The target is a response regulatory domain-containing protein from Paenibacillus.

Target sequence: MRAILVDDEQLALRQLRQMLECDVGGVEVIEMCMDPSQVVDMTTKHQPDVVFLDIHMPGINGLQLGEQLQSAVPGTEIVFVTGCGQCTADAFKLNALDYILKPIQADRLRQTVQHLREKQKANEETDLNSQRH

Starting antibody Fv, numbered sequentially along each chain: VH: DVQLQESGPSLVKPSQTLSLTCSVTGDSIENLAASWIRKFPGNRLEYMGYVYDDTFIYYNPSLKSRISITRDTSKNQYYLDLNSVTTEDTATYYCANFYGTYWGQGTLVTVSA VL: DIVLTQSPATLSVTPGNSVSLSCRASQSVGLGLHWYQQKSHESPRLLIKYASTRLSGIPSRFRGRGRGTRFRLSINSVETEDFGMYFCQQTFTQTQTFGGGTKLEIK

The two are predicted to dock like this:
Amino acid sequence: MRAILVDDEQLALRQLRQMLECDVGGVEVIEMCMDPSQVVDMTTKHQPDVVFLDIHMPGINGLQLGEQLQSAVPGTEIVFVTGCGQCTADAFKLNALDYILKPIQADRLRQTVQHLREKQKANEETDLNSQRH
Amino acid sequence: DVQLQESGPSLVKPSQTLSLTCSVTGDSIENLAASWIRKFPGNRLEYMGYVYDDTFIYYNPSLKSRISITRDTSKNQYYLDLNSVTTEDTATYYCANFYGTYWGQGTLVTVSA
Amino acid sequence: DIVLTQSPATLSVTPGNSVSLSCRASQSVGLGLHWYQQKSHESPRLLIKYASTRLSGIPSRFRGRGRGTRFRLSINSVETEDFGMYFCQQTFTQTQTFGGGTKLEIK
Repeated sequence: MRAILVDDEQLALRQLRQMLECDVGGVEVIEMCMDPSQVVDMTTKHQPDVVFLDIHMPGINGLQLGEQLQSAVPGTEIVFVTGCGQCTADAFKLNALDYILKPIQADRLRQTVQHLREKQKANEETDLNSQRH
Repeated sequence: DVQLQESGPSLVKPSQTLSLTCSVTGDSIENLAASWIRKFPGNRLEYMGYVYDDTFIYYNPSLKSRISITRDTSKNQYYLDLNSVTTEDTATYYCANFYGTYWGQGTLVTVSA
Repeated sequence: DIVLTQSPATLSVTPGNSVSLSCRASQSVGLGLHWYQQKSHESPRLLIKYASTRLSGIPSRFRGRGRGTRFRLSINSVETEDFGMYFCQQTFTQTQTFGGGTKLEIK
């Protein structure tokens, strides 16, 4: 499973990479991006399975960036990372896979990765069935 | 169908507070975020800010000391307050949803002595 | 703030001909650029979101393209209903901004 991480703080990127690659496992972090203006191009180029996107980057409309990614790269799942517990509402009607509250806990991150694997398995089964016809 | 409609005074005196209401029908504002946008004479548009759930409120820094955007979920309404207005605040004021797919019809507010 | 510069300010066209409107951003906005039409005494109407995605009900003669700092809106075979103002908007930053507009008028 291939992931891109987006956060304006380098420490946050390193900590999330450590958790995904070492604590949870089965996730390869292929890019870490501190510049939100490059995220769409980077995601389009690499076609990752998932993008972990910080909502609260200063000066940036993180939820709009998430919708931008869903429009441009529909095969990639979006997981929002947030410092605010109330930010998980459906107020923006985005079809994100998950919202994770900071500070990120390994058990919570495992649940998200499990949901990603289950969704990938379902998509692979649908694609194989379509190809047989 | 989601509909937005602005209401409030059409004339406000300098130094007063401009207060507008955006009434929403067809969906709960708990499922929406609303923005306020104004259009000056000469066709210049300015994004004023937005509100969605109690944790995300944004104000354009050019207005931050004068602007307040609030909501009342029981009335399904958003509110704009702009303090200490001058004649430069004369504009058509719109409310719109966060994604810009629904706009109110706009209300012209003139600031004049 | 990200400044959006639209050109030309006015564009005169005979119906049936095609036009292209320009929007340039002072900094990269990725694909976070949107196009609106506004006719006299009407609210803005969103035509294109995220540079190239037409909204439902928008005629296929409207096409958006671009990324980063340079964006264009094309209207193939302009119809009489297309005359009015066109604005670009960026939503990449929290301080969203609009271009100054292009007036599309009959020649």

All structures here are computed, and changes in binding reflect a model's judgment of each predicted interface, not a measurement.

Which is predicted to bind more strongly, the starting design or a mutant with G to T at light-chain position 30? This CDR-L1 glycine only grazes target Q68. The mutant is predicted to be stronger and becomes the current lead. Threonine packs on target S37 and hydrogen-bonds to Q68, so its methyl and hydroxyl probably make use of helical surface that glycine cannot reach.

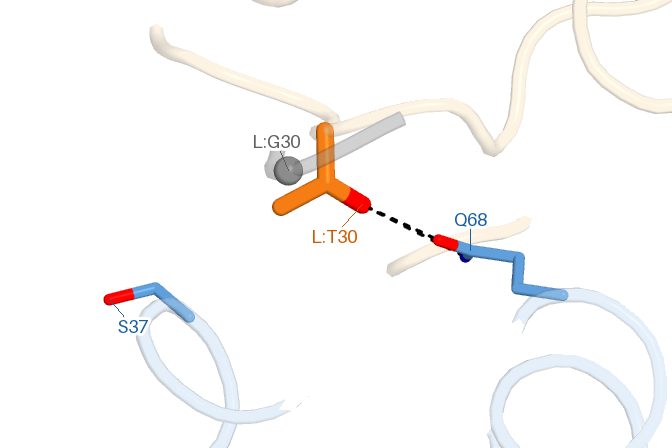
G to T at light-chain position 30 beside target S37 and Q68, with the old residue gray, the new orange and the target's residues blue. These views use one predicted model apiece and draw its polar contacts as dashes; a bond that most other predictions lack is treated as absent in the text.

What is G to D at light-chain position 32 likely to do? This CDR-L1 glycine also lies just within reach of target Q68. Predicted binding falls sharply, and the current lead stays. The model cannot place the mutant confidently, so there are no new contacts to read. There may simply be too little room for a side chain here.

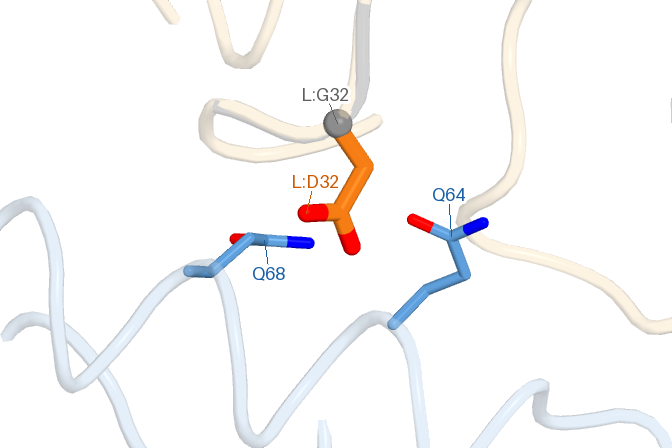
G to D at light-chain position 32, laid onto the earlier design's pose, with target Q64 and Q68.

Is the binder improved by Q to E at light-chain position 96? The glutamine, in CDR-L3, brushes N61 in a target loop. The prediction says yes, and this mutant takes over as the current lead. Glutamate hydrogen-bonds to N61, plausibly because a carboxylate is a stronger acceptor than an amide of similar size.

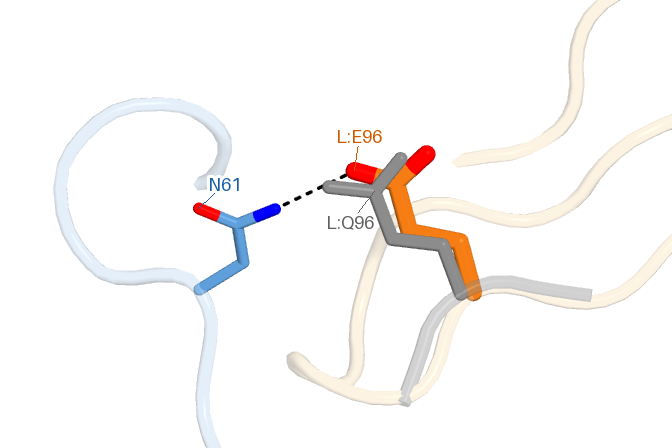
Q to E at light-chain position 96, with target N61.

How does Q to D at light-chain position 94 rank against the current lead? This CDR-L3 glutamine packs on target G59 and I60 and hydrogen-bonds to the G59 backbone through both its main chain and its side chain. The current lead is predicted to bind far more strongly. The mutant has no reliable pose. Aspartate is shorter and cannot donate a side-chain hydrogen bond, which may cost it the hold on this loop.

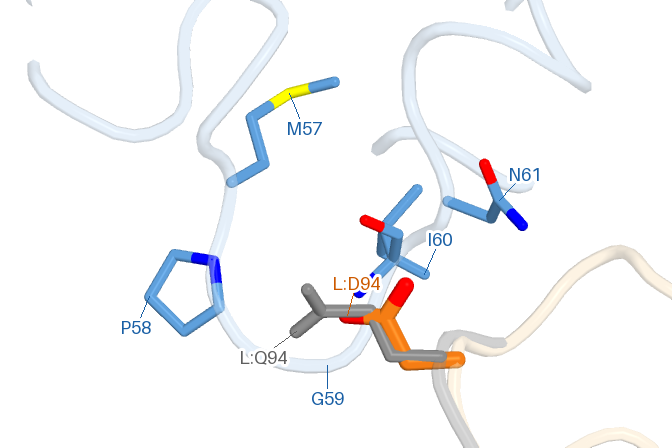
Q to D at light-chain position 94, with the target loop from M57 to N61.

What should we expect from T to F at light-chain position 93? The threonine sits in CDR-L3, in marginal contact with target G59, I60 and N61. Predicted binding hardly moves, so we keep the current lead. Phenylalanine packs on I60, while light-chain T91 loses a backbone hydrogen bond to N61. Extra hydrophobic contact evidently need not bring a net gain.

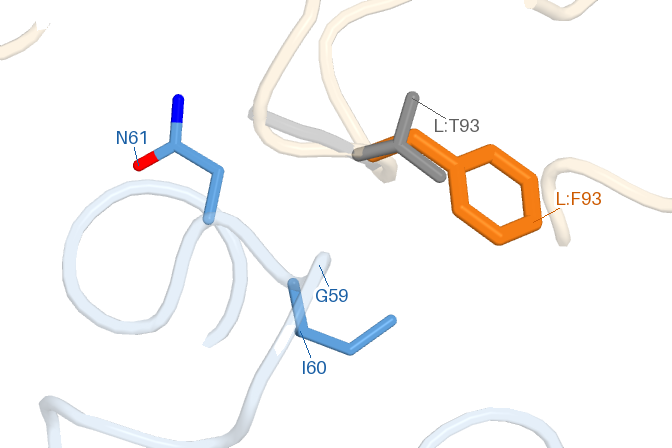
T to F at light-chain position 93, with target G59, I60 and N61.

Does Y to V at heavy-chain position 99 improve the binder? This CDR-H3 tyrosine packs on target Q64, E67, F92 and L94 and hydrogen-bonds to the F92 backbone. It appears not; predicted binding worsens, and the substitution is dropped. Valine only skims Q64, E67 and F92. It seems too short to fill the site, and its side chain offers no hydrogen bond.

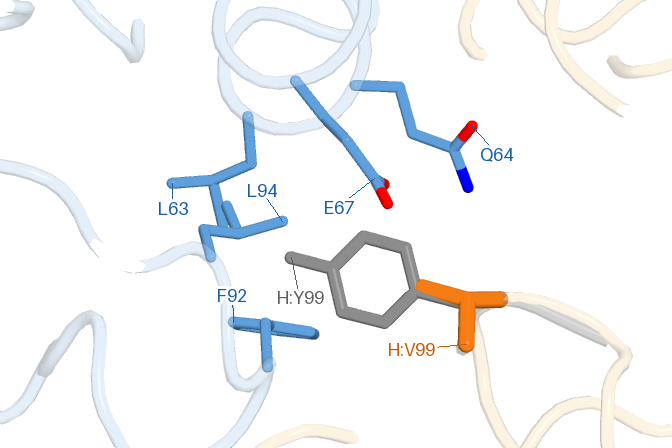
Y to V at heavy-chain position 99, with target L63, Q64, E67, F92 and L94.

Which is expected to be stronger, the current lead or a heavy-chain mutant with L to G at position 32 and F to I at position 56? The CDR-H1 leucine grazes target A91, while the CDR-H2 phenylalanine packs on target H56, L63, C87 and F92. The current lead has the stronger predicted binding and stays. Glycine makes only glancing contact with K93, isoleucine packs on just C84 and C87, and three light-chain hydrogen bonds disappear. Losing the broad ring is a plausible cause, but we cannot separate the two substitutions.

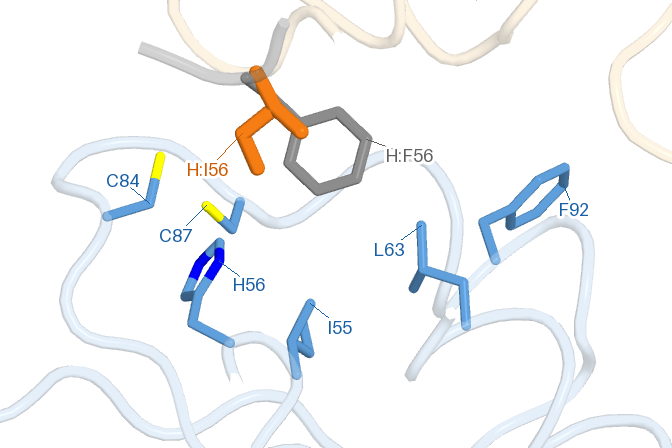
F to I at heavy-chain position 56, with target I55, H56, L63, C84, C87 and F92.

What happens if we combine Y to I at heavy-chain position 99 with G to H at light-chain position 32? The tyrosine lies against target Q64, E67, F92 and L94, and the glycine is close to Q68. Binding is predicted to weaken greatly, so neither is kept. No trustworthy pose emerges. Either could be responsible, since both removing this ring and enlarging this glycine have already proved costly in the model.

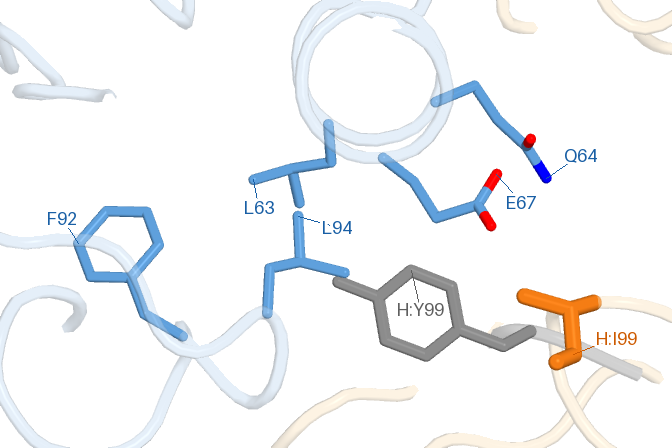
Y to I at heavy-chain position 99, with target L63, Q64, E67, F92 and L94.

Is the binder any better with T to I at heavy-chain position 55? This CDR-H2 threonine packs on C84 in a target loop. No, predicted binding declines, and the current lead stands. Isoleucine still packs on C84, and light-chain T91 loses its backbone bond to N61. The contacts do not settle the cause, though the position may prefer a polar side chain.

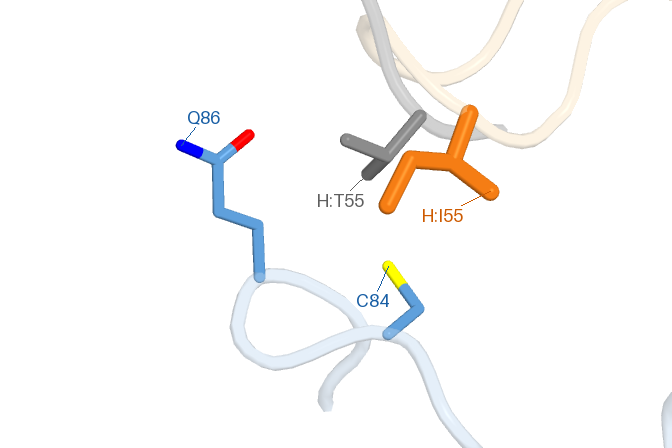
T to I at heavy-chain position 55, with target C84 and Q86.

Where would you rank a mutant with Y to F at heavy-chain position 52 and Q to E at light-chain position 94? The CDR-H2 tyrosine packs on target A91 and F92, and the glutamine holds the G59 loop. The mutant's predicted binding is far below that of the current lead, which we retain. Phenylalanine keeps the packing and adds L63. Glutamate keeps the main-chain bond to G59 and packs along the loop, but loses the side-chain bond. As with aspartate, an acid replacing a hydrogen-bond donor is suspect, although the heavy-chain substitution may contribute.

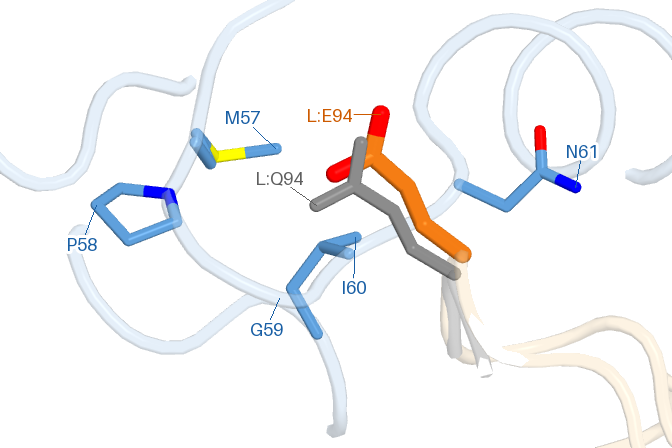
Q to E at light-chain position 94, with the target loop from M57 to N61.

What are T to N at position 55 and Y to W at position 99, both in the heavy chain, likely to do? The threonine touches target C84, and the tyrosine spans Q64, E67, F92 and L94. The substitutions are predicted to enhance binding, and both enter the current lead. Asparagine stays on C84. Tryptophan retains the tyrosine's contacts, including the bond to the F92 backbone, and also reaches L63. The larger ring may fill the site better, but neither substitution is tested alone. Light-chain T91 loses its backbone bond to N61 here too, so that bond seems dispensable.

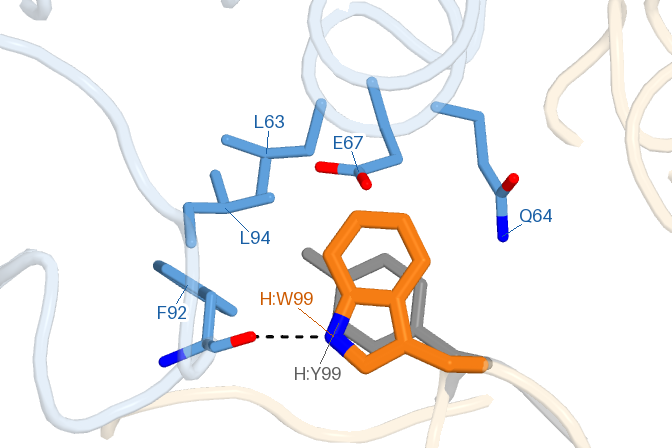
Y to W at heavy-chain position 99, with target L63, Q64, E67, F92 and L94.

Does L to I at heavy-chain position 32 help? In the current lead, this leucine makes a backbone-to-backbone hydrogen bond with target A91. Apparently not; predicted binding is about the same, and leucine stays. Isoleucine only brushes A91, while heavy-chain Y50 gains packing on target F92. These small shifts may offset each other.

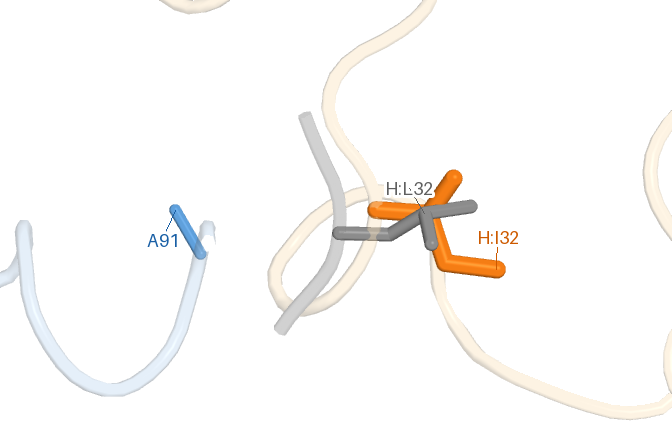
L to I at heavy-chain position 32, with target A91.

Which has the stronger predicted binding, the current lead or a mutant with W to R at heavy-chain position 99? The tryptophan contacts target L63, Q64, E67, F92 and L94. The current lead is predicted to win by a wide margin. Arginine forms a salt bridge with E67 but gives up the other contacts, and heavy-chain A33 no longer packs on F92. A charge pair seems a poor exchange for a ring in this partly hydrophobic site.

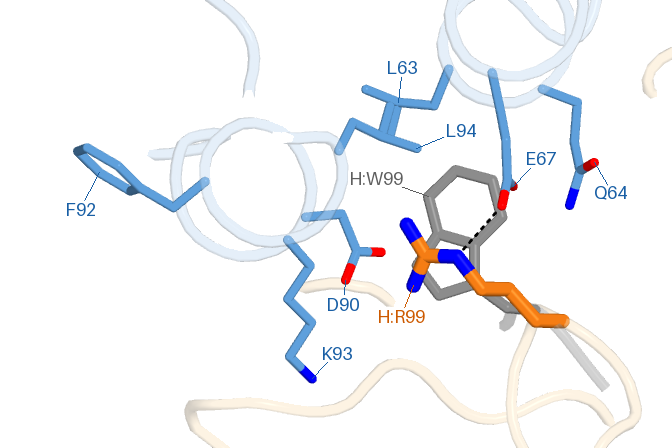
W to R at heavy-chain position 99, with target L63, Q64, E67, D90, F92, K93 and L94.

What would D to S at heavy-chain position 53 and T to D at light-chain position 91 do together? The CDR-H2 aspartate lightly touches target Q86 and C87, while the CDR-L3 threonine packs on and hydrogen-bonds to target Q64. The substitutions are expected to diminish binding severely, and both are discarded. The model finds no convincing pose. Placing a charge against Q64 may be the trouble, but the serine cannot be cleared.

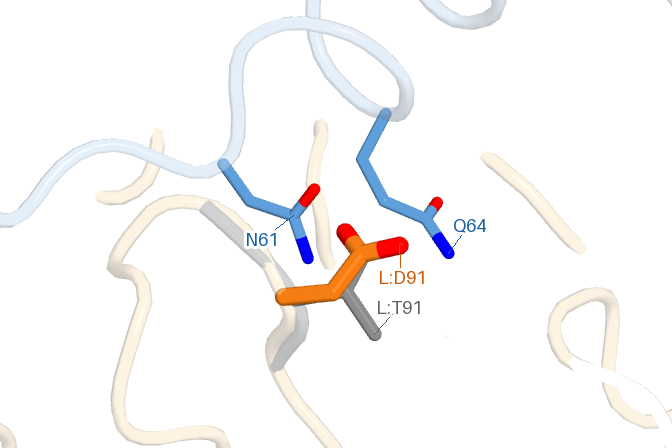
T to D at light-chain position 91, laid onto the earlier design's pose, with target N61 and Q64.

Is the binder improved by T to Q at that same light-chain position 91, this time alone? Again we replace the threonine that bonds to target Q64. It appears not; predicted binding is weaker, and threonine stays. Glutamine packs on Q64 and makes a backbone bond to N61, but the hydrogen bond to Q64 is gone. Light-chain Y50 also loses its bond to Q64, gaining one to E67, and heavy-chain F98 loses its Q64 packing. A compact hydroxyl probably suits this cluster best.

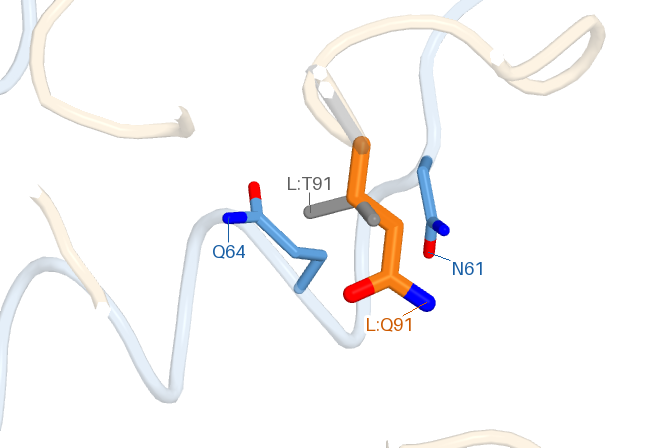
T to Q at light-chain position 91, with target N61 and Q64.

How does the current lead compare with a mutant carrying L to E at heavy-chain position 32 and L to R at light-chain position 31? The first leucine has its backbone bond to target A91; the second, in CDR-L1, packs on target V40 and Q68 and bonds to Q68 through its backbone. The current lead is predicted to be stronger and remains. Glutamate trades the A91 bond for a salt bridge with K93, and arginine preserves the leucine's contacts. These contacts do not readily explain the decline, though a charge beside hydrophobic V40 may be unfavorable.

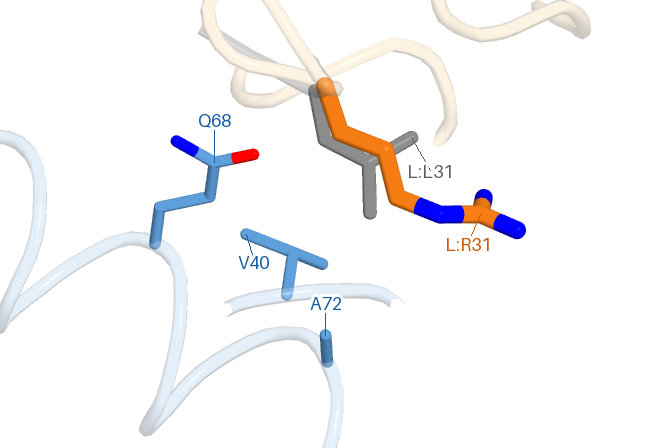
L to R at light-chain position 31, with target V40, Q68 and A72.

What is the likely effect of V to H at position 29 and L to N at position 31 in the light chain? The CDR-L1 valine grazes target Q68, and the leucine rests on V40 and Q68. Predicted binding drops steeply, so the current lead is unchanged. Histidine makes no lasting target contact, asparagine scarcely reaches Q68, and heavy-chain W99 loses its packing on target F92. Losing the leucine's hydrophobic contact could explain this, but histidine might also distort the loop.

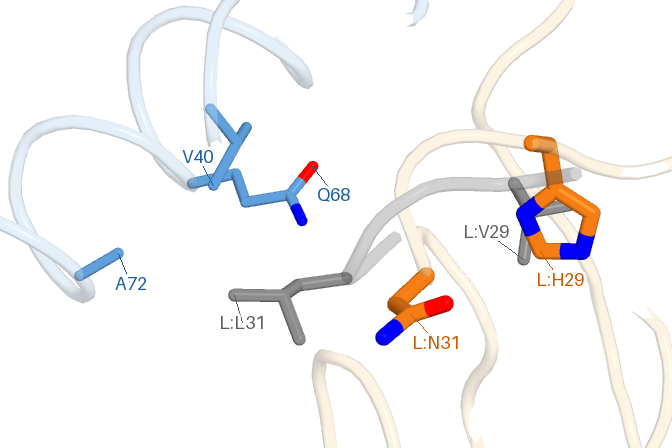
L to N at light-chain position 31 and V to H at position 29, with target V40, Q68 and A72.

The best design overall carries G to T at position 30 and Q to E at position 96 in the light chain, with T to N at position 55 and Y to W at position 99 in the heavy chain. Its modelled interface is confident, and it is predicted to bind far better than the starting design.

Its sequence is: VH: DVQLQESGPSLVKPSQTLSLTCSVTGDSIENLAASWIRKFPGNRLEYMGYVYDDNFIYYNPSLKSRISITRDTSKNQYYLDLNSVTTEDTATYYCANFWGTYWGQGTLVTVSA VL: DIVLTQSPATLSVTPGNSVSLSCRASQSVTLGLHWYQQKSHESPRLLIKYASTRLSGIPSRFRGRGRGTRFRLSINSVETEDFGMYFCQQTFTQTETFGGGTKLEIK

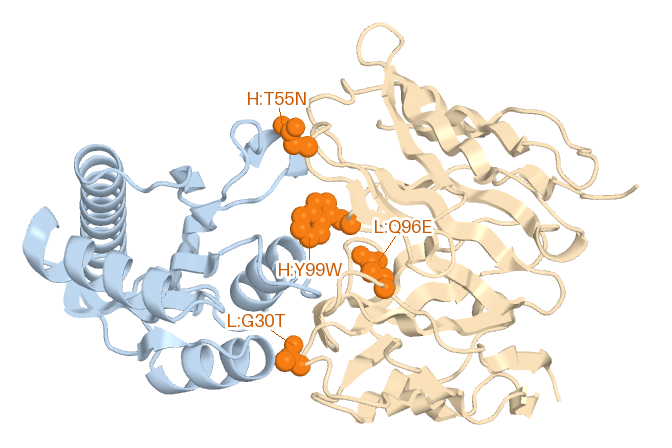
The final complex, with the target pale blue, the binder pale orange and the side chains that differ from the start as orange spheres.

So what does this target want? The predictions favor a large aromatic that can donate a hydrogen bond at heavy-chain position 99, covering target L63, Q64, E67, F92 and L94. Heavy-chain Y52, F56 and F98 supply further aromatic packing, and a small polar residue seems to suit heavy-chain position 55 beside target C84.

In the light chain, the predictions favor T30 and hydrophobic L31 against target S37, V40 and Q68, glycine at position 32, and the hydroxyls of T91 and Y50 on target Q64. Along the target loop from G59 to N61, they favor packing from light-chain F92, a donor amide at position 94 and glutamate at position 96.

They argue against acids at light-chain position 94, side chains at light-chain position 32, longer or charged residues at light-chain position 91, and aliphatic or charged residues at heavy-chain position 99. Polar replacements for light-chain L31 also look risky, though they appear only in paired substitutions. Here, a new salt bridge is no reason to expect stronger predicted binding if it costs a well-fitted contact.